Mutating a nanobody against a histidine kinase

The target is a histidine kinase from Desulfovibrionaceae, possibly a single domain of it.

Target sequence: MIKRLLKYWRRWRDARRLERQIAPKVFVELSAELKDLARTASKVRHDEPEFQTRVTRIQKEMKQLGELAGKPEFRRLTTAKRLELRKSLLLSKAQLLESMHNAEPPTDTLQ

Starting nanobody, numbered sequentially along the chain: QVQLVESGGGLVQAGGSLRLSCTASGYSIRGMRMAWYRQAPGKERELVAAINSFDAPTYADSVKGRFTISRDNTKNTVSLQMDSLKPEDTAVYYCNADDLLELDPDGSNFWGQGTQVTVSS

Co-folded model of the target and the binder:
Amino acid sequence: MIKRLLKYWRRWRDARRLERQIAPKVFVELSAELKDLARTASKVRHDEPEFQTRVTRIQKEMKQLGELAGKPEFRRLTTAKRLELRKSLLLSKAQLLESMHNAEPPTDTLQ
Amino acid sequence: QVQLVESGGGLVQAGGSLRLSCTASGYSIRGMRMAWYRQAPGKERELVAAINSFDAPTYADSVKGRFTISRDNTKNTVSLQMDSLKPEDTAVYYCNADDLLELDPDGSNFWGQGTQVTVSS
Repeated sequence: MIKRLLKYWRRWRDARRLERQIAPKVFVELSAELKDLARTASKVRHDEPEFQTRVTRIQKEMKQLGELAGKPEFRRLTTAKRLELRKSLLLSKAQLLESMHNAEPPTDTLQ
Repeated sequence: QVQLVESGGGLVQAGGSLRLSCTASGYSIRGMRMAWYRQAPGKERELVAAINSFDAPTYADSVKGRFTISRDNTKNTVSLQMDSLKPEDTAVYYCNADDLLELDPDGSNFWGQGTQVTVSS
């Protein structure tokens, strides 16, 4: 009896954690953060045409994602797709941060 | 529908290199997650490399530092440069495309037919 209740509680707890990780507001927040980061990266590496094309695309797509994530139909994306999307956004954020660190020899990133 | 055609497979000696290409027709790969999977005889299909719509790549640990994934949205092509090949890289390699923002699940995930890579010692 008690062992079955603990198993169900752990499954419930894990499901709630997953829901929080992929709730629509997570994507609203990540899209806004990544859009702002891309804008900053564009200023840091302003004289690189291929990089500018990439960061301009990130800004446009993050605006679109933020709008989609604010709509009820966003929940139609499966758990698997939202997990992969979250992973993709976090990877892009990390790569973008790394790209600015390598390009800023004398200036601190606080600005 | 998206049709994915792989090319560039073949036989190569260990330590050699191959470049796989996957060209999509019917739709743009812009905005899609592109990936290479491989399946060796008797094994499950495994992710080798993926590149998201923002050109950020990921790699399986077994291929990091040896393989490089890239995409060219203007040619509608994703490529896998495979260097320092080992016999354990022998497999059928499959191109995969997934539109993570497509709300219709039936129209969002596509696979190629595969291309054989054989690495001899």

All structures and binding effects described here are computed predictions, not measurements.

The first candidate carries P57Y in CDR2, where the binder's proline only grazes target L91 and Q95. The model predicts impaired binding compared with the parent sequence, meaning the best design so far. No reliable pose emerges, and the proline's faint contacts do not explain the loss.

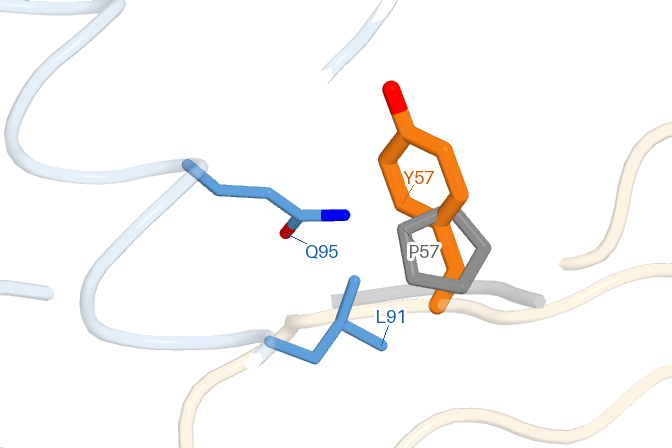
P57Y near target L91 and Q95, with the old side chain gray, the new one orange and target residues blue. Here and below, any dashes link polar atoms that lie close in one sampled model; the text counts only contacts that most of the models share.

P57T puts a smaller, polar residue in place of the same proline. This variant is predicted to be affinity-lowering. Its placement on the target is also uncertain, so the cause remains open and the proline stays.

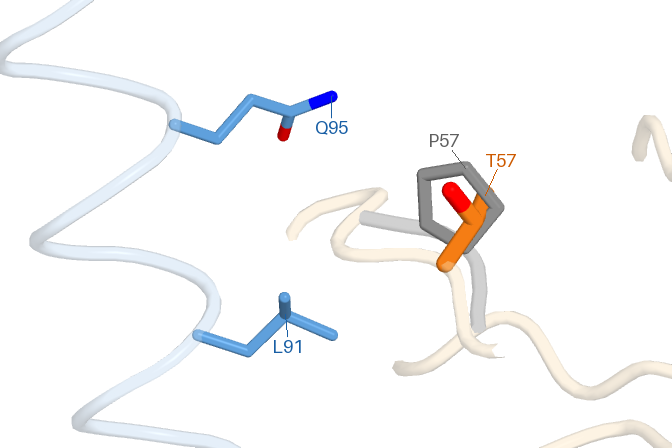
P57T laid onto the parent's pose, with target L91 and Q95.

E102Q removes a charge from a CDR3 residue that lightly brushes target L77 and K81. Relative to the parent sequence, the predicted interaction is weaker. The model finds no dependable pose, and such marginal contacts offer no clear reason.

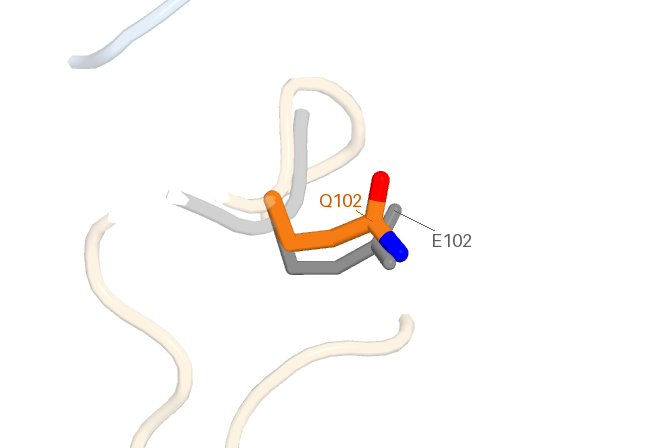
E102Q, with no target residue close enough to draw.

F54Q replaces a CDR2 phenylalanine that rests against target I58, E61 and M62. With this mutation, the modelled interaction is reinforced. Glutamine still packs against target I58 and adds hydrogen bonds to E61 and S92, although binder T58 loses its packing with target L91. The site mixes greasy and polar groups, and an amide probably satisfies partners that a phenyl ring cannot. F54Q enters the parent sequence.

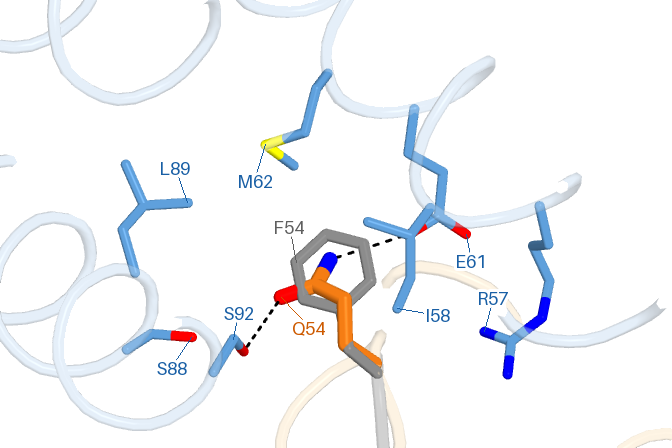
F54Q among target R57, I58, E61, M62, S88, L89 and S92.

P57Y now comes up alongside Q54, with the proline still just skimming target L91 and Q95. Against the updated parent sequence, it raises predicted affinity and is kept. The backbone of binder Y57 hydrogen-bonds to target Q95, and binder A56 gains packing against target S92. The same mutation lost when position 54 was phenylalanine, so its effect depends on context, perhaps because Q54 seats the loop differently.

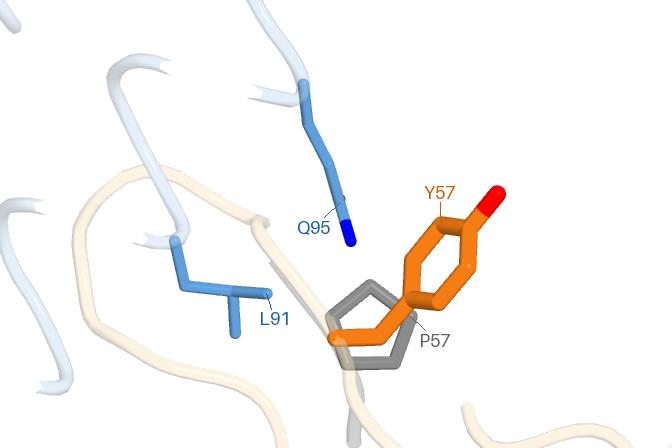
P57Y beside target L91 and Q95.

D98S removes the CDR3 aspartate that forms a salt bridge with target K81. The predicted outcome is a large loss of binding. No trustworthy pose remains to inspect, but negative charge in this part of the loop plausibly matters, given the lysine opposite.

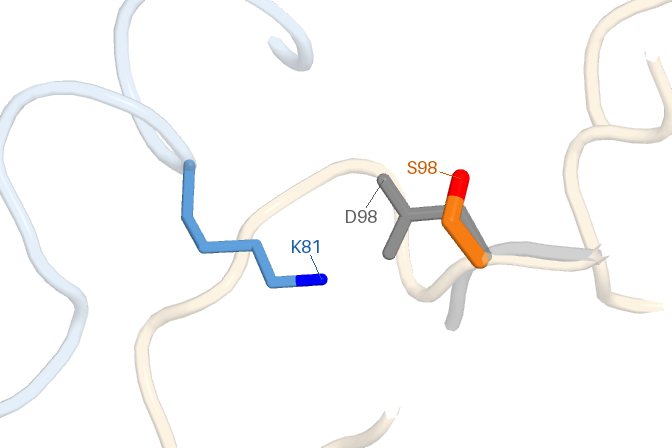
D98S laid onto the parent's pose, with target K81.

The next candidate combines R30S, T58I and L103V. Binder R30, in CDR1, lies near the like-charged target R57; T58 hardly reaches target L91; and L103 lies against target R76 and L77. The model predicts improved binding. S30 makes no lasting contact, I58 packs against target L91, and V103 keeps the leucine's partners. Relief of charge repulsion and better hydrophobic contact are both plausible, but neither is tested alone. All three mutations join the parent sequence.

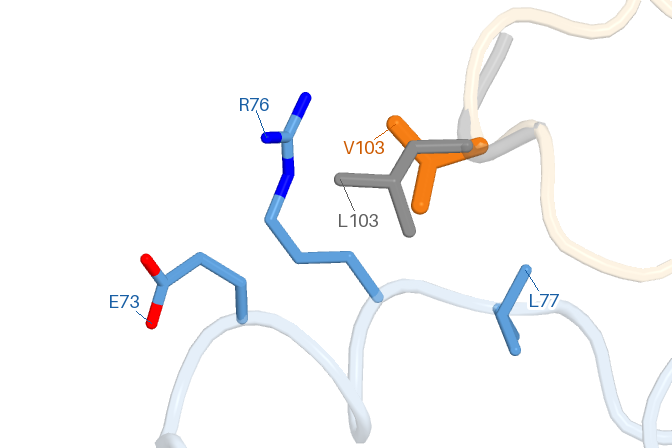
L103V with target E73, R76 and L77.

S53I, Q54F and E102S arrive together. Binder S53 hydrogen-bonds to target E61 and, through its backbone, to R57. Binder Q54 hydrogen-bonds to target E61 and S92, and through its backbone to R54, while packing against I58, M62 and S92. Binder E102 has only its glancing contacts. The variant is predicted to be strongly affinity-lowering and has no reliable pose. Removing both side chains that bond to target E61 is a likely cause, though the mutations cannot be separated here.

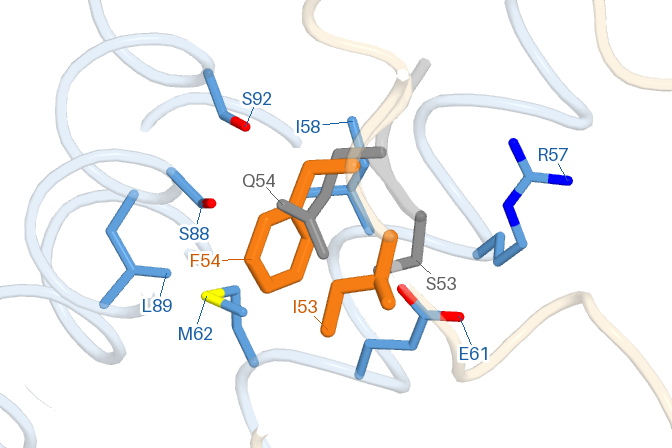
Q54F and S53I among target R57, I58, E61, M62, S88, L89 and S92.

L100R changes a CDR3 leucine nestled against target E84 and L85. Relative to the parent sequence, the predicted interaction is much weaker, and the model cannot place the binder with confidence. Arginine might in principle pair with target E84, but it probably suits the hydrophobic L85 poorly and brings positive charge near K81.

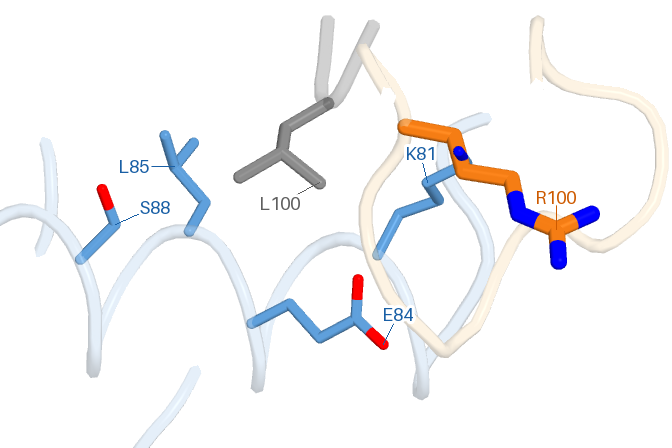
L100R laid onto the parent's pose, with target K81, E84, L85 and S88.

Q54Y, D55Q and I58Y all fall in CDR2. Binder Q54 holds its hydrogen-bond network, D55 leans on target R54 and forms a salt bridge with R57, and I58 packs against target L91. With these mutations, the modelled interaction is severely undermined. Y54 packs widely and keeps a bond to target S92, but not to E61 or R54. Q55 loses the salt bridge, and Y58 only grazes target L91. Binder N52 also loses its bond to the backbone of target S88, and A56 its packing with target L91. Added bulk apparently cannot make up for so many lost contacts.

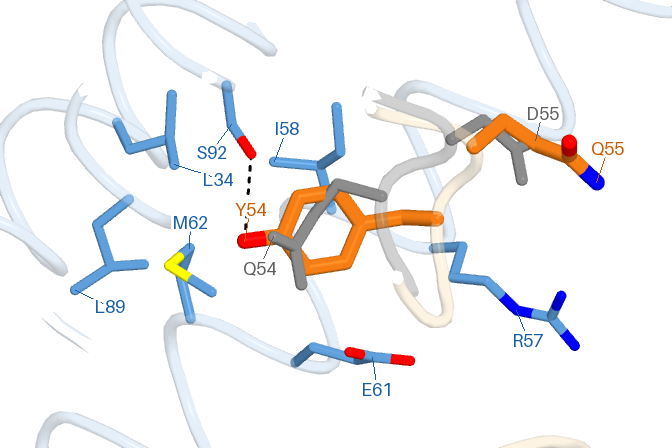
Q54Y and D55Q with target L34, R57, I58, E61, M62, L89 and S92.

D98E lengthens the binder's acidic partner for target K81 by one carbon. It keeps predicted affinity at about the parent's level and is not adopted. E98 has no steady target contact, while the backbone of binder E102 gains a hydrogen bond to target K81. This particular salt bridge therefore seems replaceable. Since serine fares so badly here, keeping the charge may be what counts.

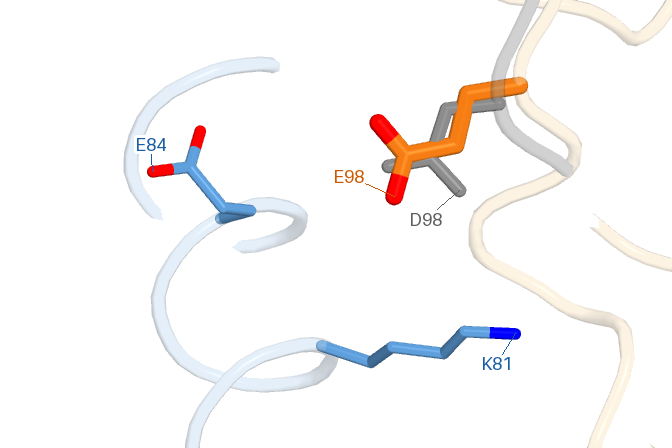
D98E with target K81 and E84.

I58V trims the binder isoleucine that meets target L91. The predicted outcome is no real change in binding, so isoleucine stays. Valine packs against the same leucine, suggesting that either branched hydrophobic side chain is enough.

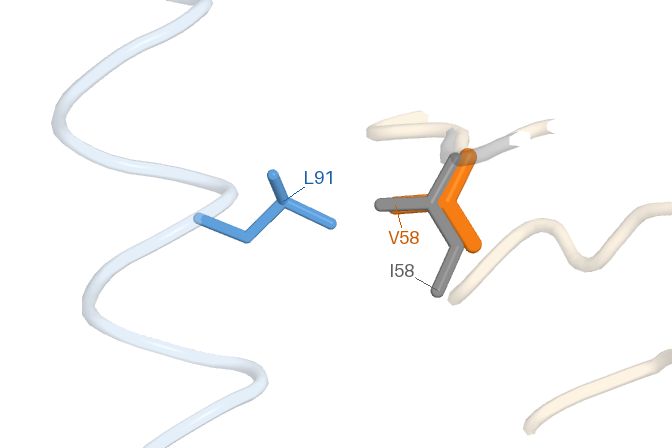
I58V beside target L91.

E102S is next tried alone, replacing the glutamate at the fringe of target L77 and K81. The model predicts essentially unaltered binding, and the parent sequence stands. Serine makes the same faint contacts, so this charge appears dispensable in the current design, and the earlier loss with E102Q remains unexplained. The result also points to S53I, Q54F or both as the trouble in their triple mutant.

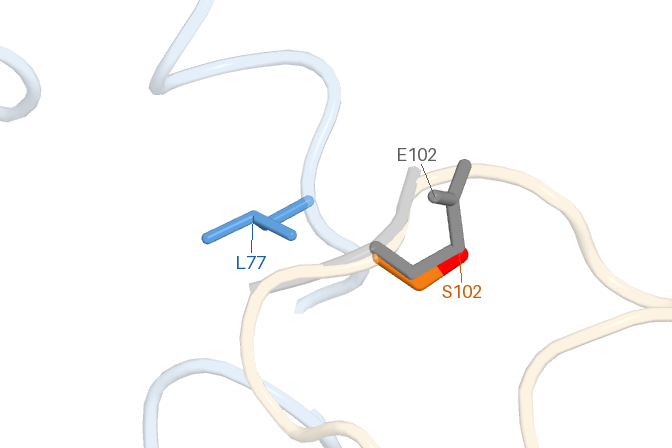
E102S near target L77.

Another candidate joins D55Y, L100I and V103L. Binder D55 contacts target R54 and pairs with R57, L100 sits against target E84 and L85, and V103 against target R76 and L77. The variant is predicted to be affinity-lowering. Y55 still touches target R54 but cannot form the salt bridge. I100 keeps its partners and adds target K81, while L103 matches valine's contacts. The missing salt bridge is the likeliest reason, though it is not isolated.

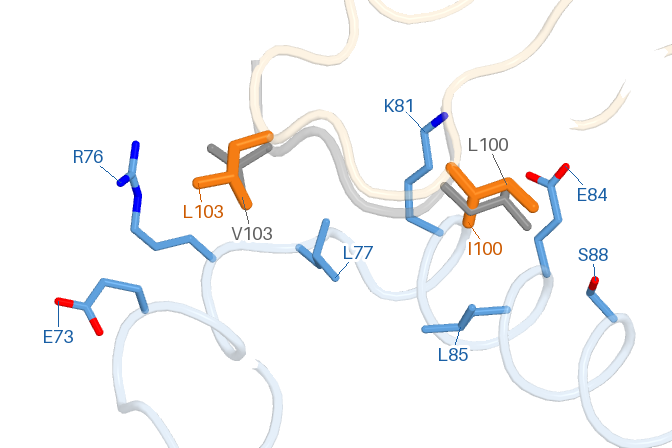
L100I and V103L with target E73, R76, L77, K81, E84, L85 and S88.

N52F, Y57L and I58M alter CDR2. Binder N52 hydrogen-bonds to target S92 and to both the side chain and backbone of S88; Y57 bonds to target Q95, and I58 packs against target L91. Relative to the parent sequence, the predicted interaction is weaker. F52 trades hydrogen bonds for packing against target E84, S88 and L91, and binder Q54 loses its bonds to target E61 and S92. L57 keeps the backbone bond, while M58 shifts to target K87. The disrupted polar network probably outweighs the new packing.

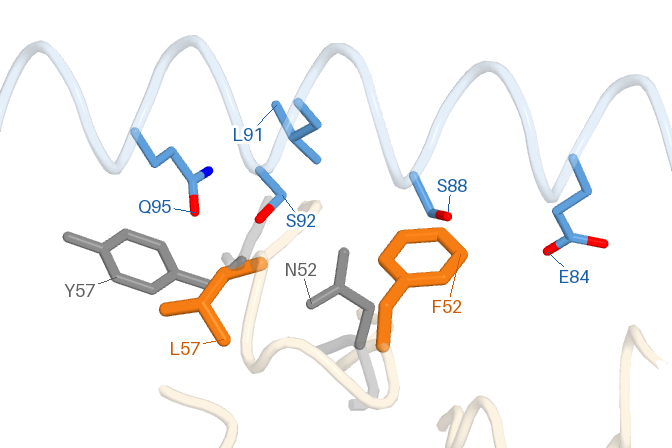
N52F and Y57L with target E84, S88, L91, S92 and Q95.

V103I enlarges the binder valine lying against target R76 and L77. The modelled interaction is largely undisturbed, and valine is retained. Isoleucine packs only against target R76, which suggests that this edge of the interface tolerates some variation in shape.

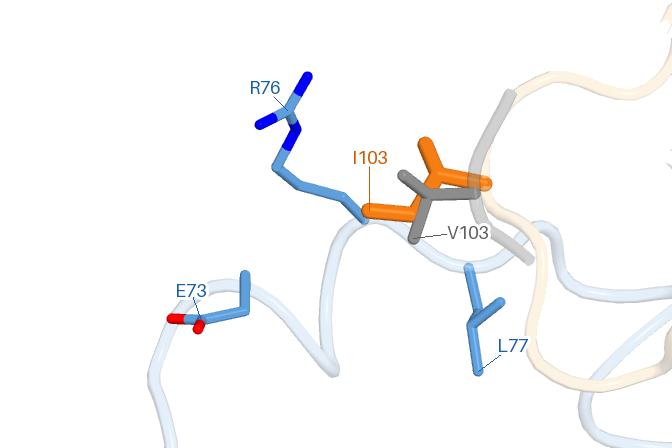
V103I with target E73, R76 and L77.

N52T replaces the binder asparagine that bonds to target S88 and S92. With the parent sequence as the baseline, it sharply lowers predicted affinity. Threonine merely rests against target S88, and binder S53 loses its hydrogen bond to target E61. Though polar, threonine probably lacks the reach and geometry of the amide. As with the candidate carrying N52F, a neighbor's bonding suffers too, suggesting that asparagine helps organize the loop.

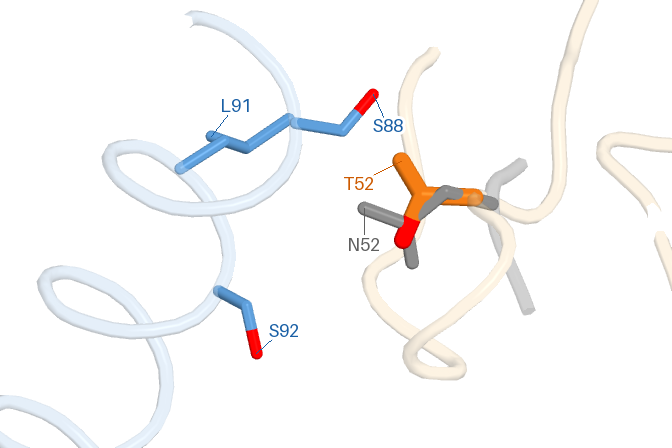
N52T with target S88, L91 and S92.

The best design overall carries R30S, F54Q, P57Y, T58I and L103V. It is predicted to bind far better than the starting nanobody, with a confidently modelled interface.

Final sequence: QVQLVESGGGLVQAGGSLRLSCTASGYSISGMRMAWYRQAPGKERELVAAINSQDAYIYADSVKGRFTISRDNTKNTVSLQMDSLKPEDTAVYYCNADDLLEVDPDGSNFWGQGTQVTVSS

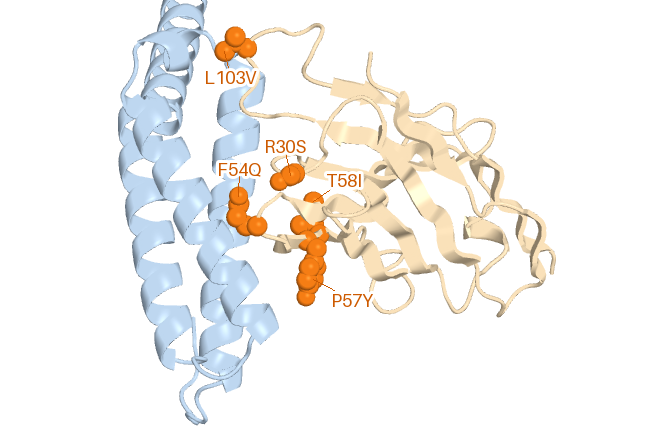
The final complex, with the target pale blue, the binder pale orange and side chains that differ from the start as orange spheres.

Against this helical surface, the predictions favor a polar core in CDR2. Binder N52 supplies an amide for target S88 and S92, S53 a hydroxyl for target E61, and Q54 an amide linking target E61 and S92. An aspartate at binder position 55 complements target R57. Beside this core, the model prefers tyrosine to proline at 57 once Q54 is present, and accepts isoleucine or valine at 58 against target L91.

In CDR3, the predictions favor an acidic residue at 98, near target K81, and leucine at 100 against target E84 and L85. Binder D99 and S108 also hydrogen-bond to target K81, and L101 packs against target L68 and L85, though none of these three is varied. Position 103 accepts valine or isoleucine, and 102 tolerates serine. The predictions argue against bulky hydrophobic or aromatic replacements across binder positions 52 to 55, threonine at 52, serine at 98 and arginine at 100. More tentatively, they disfavor a positive charge at binder position 30, close to target R57.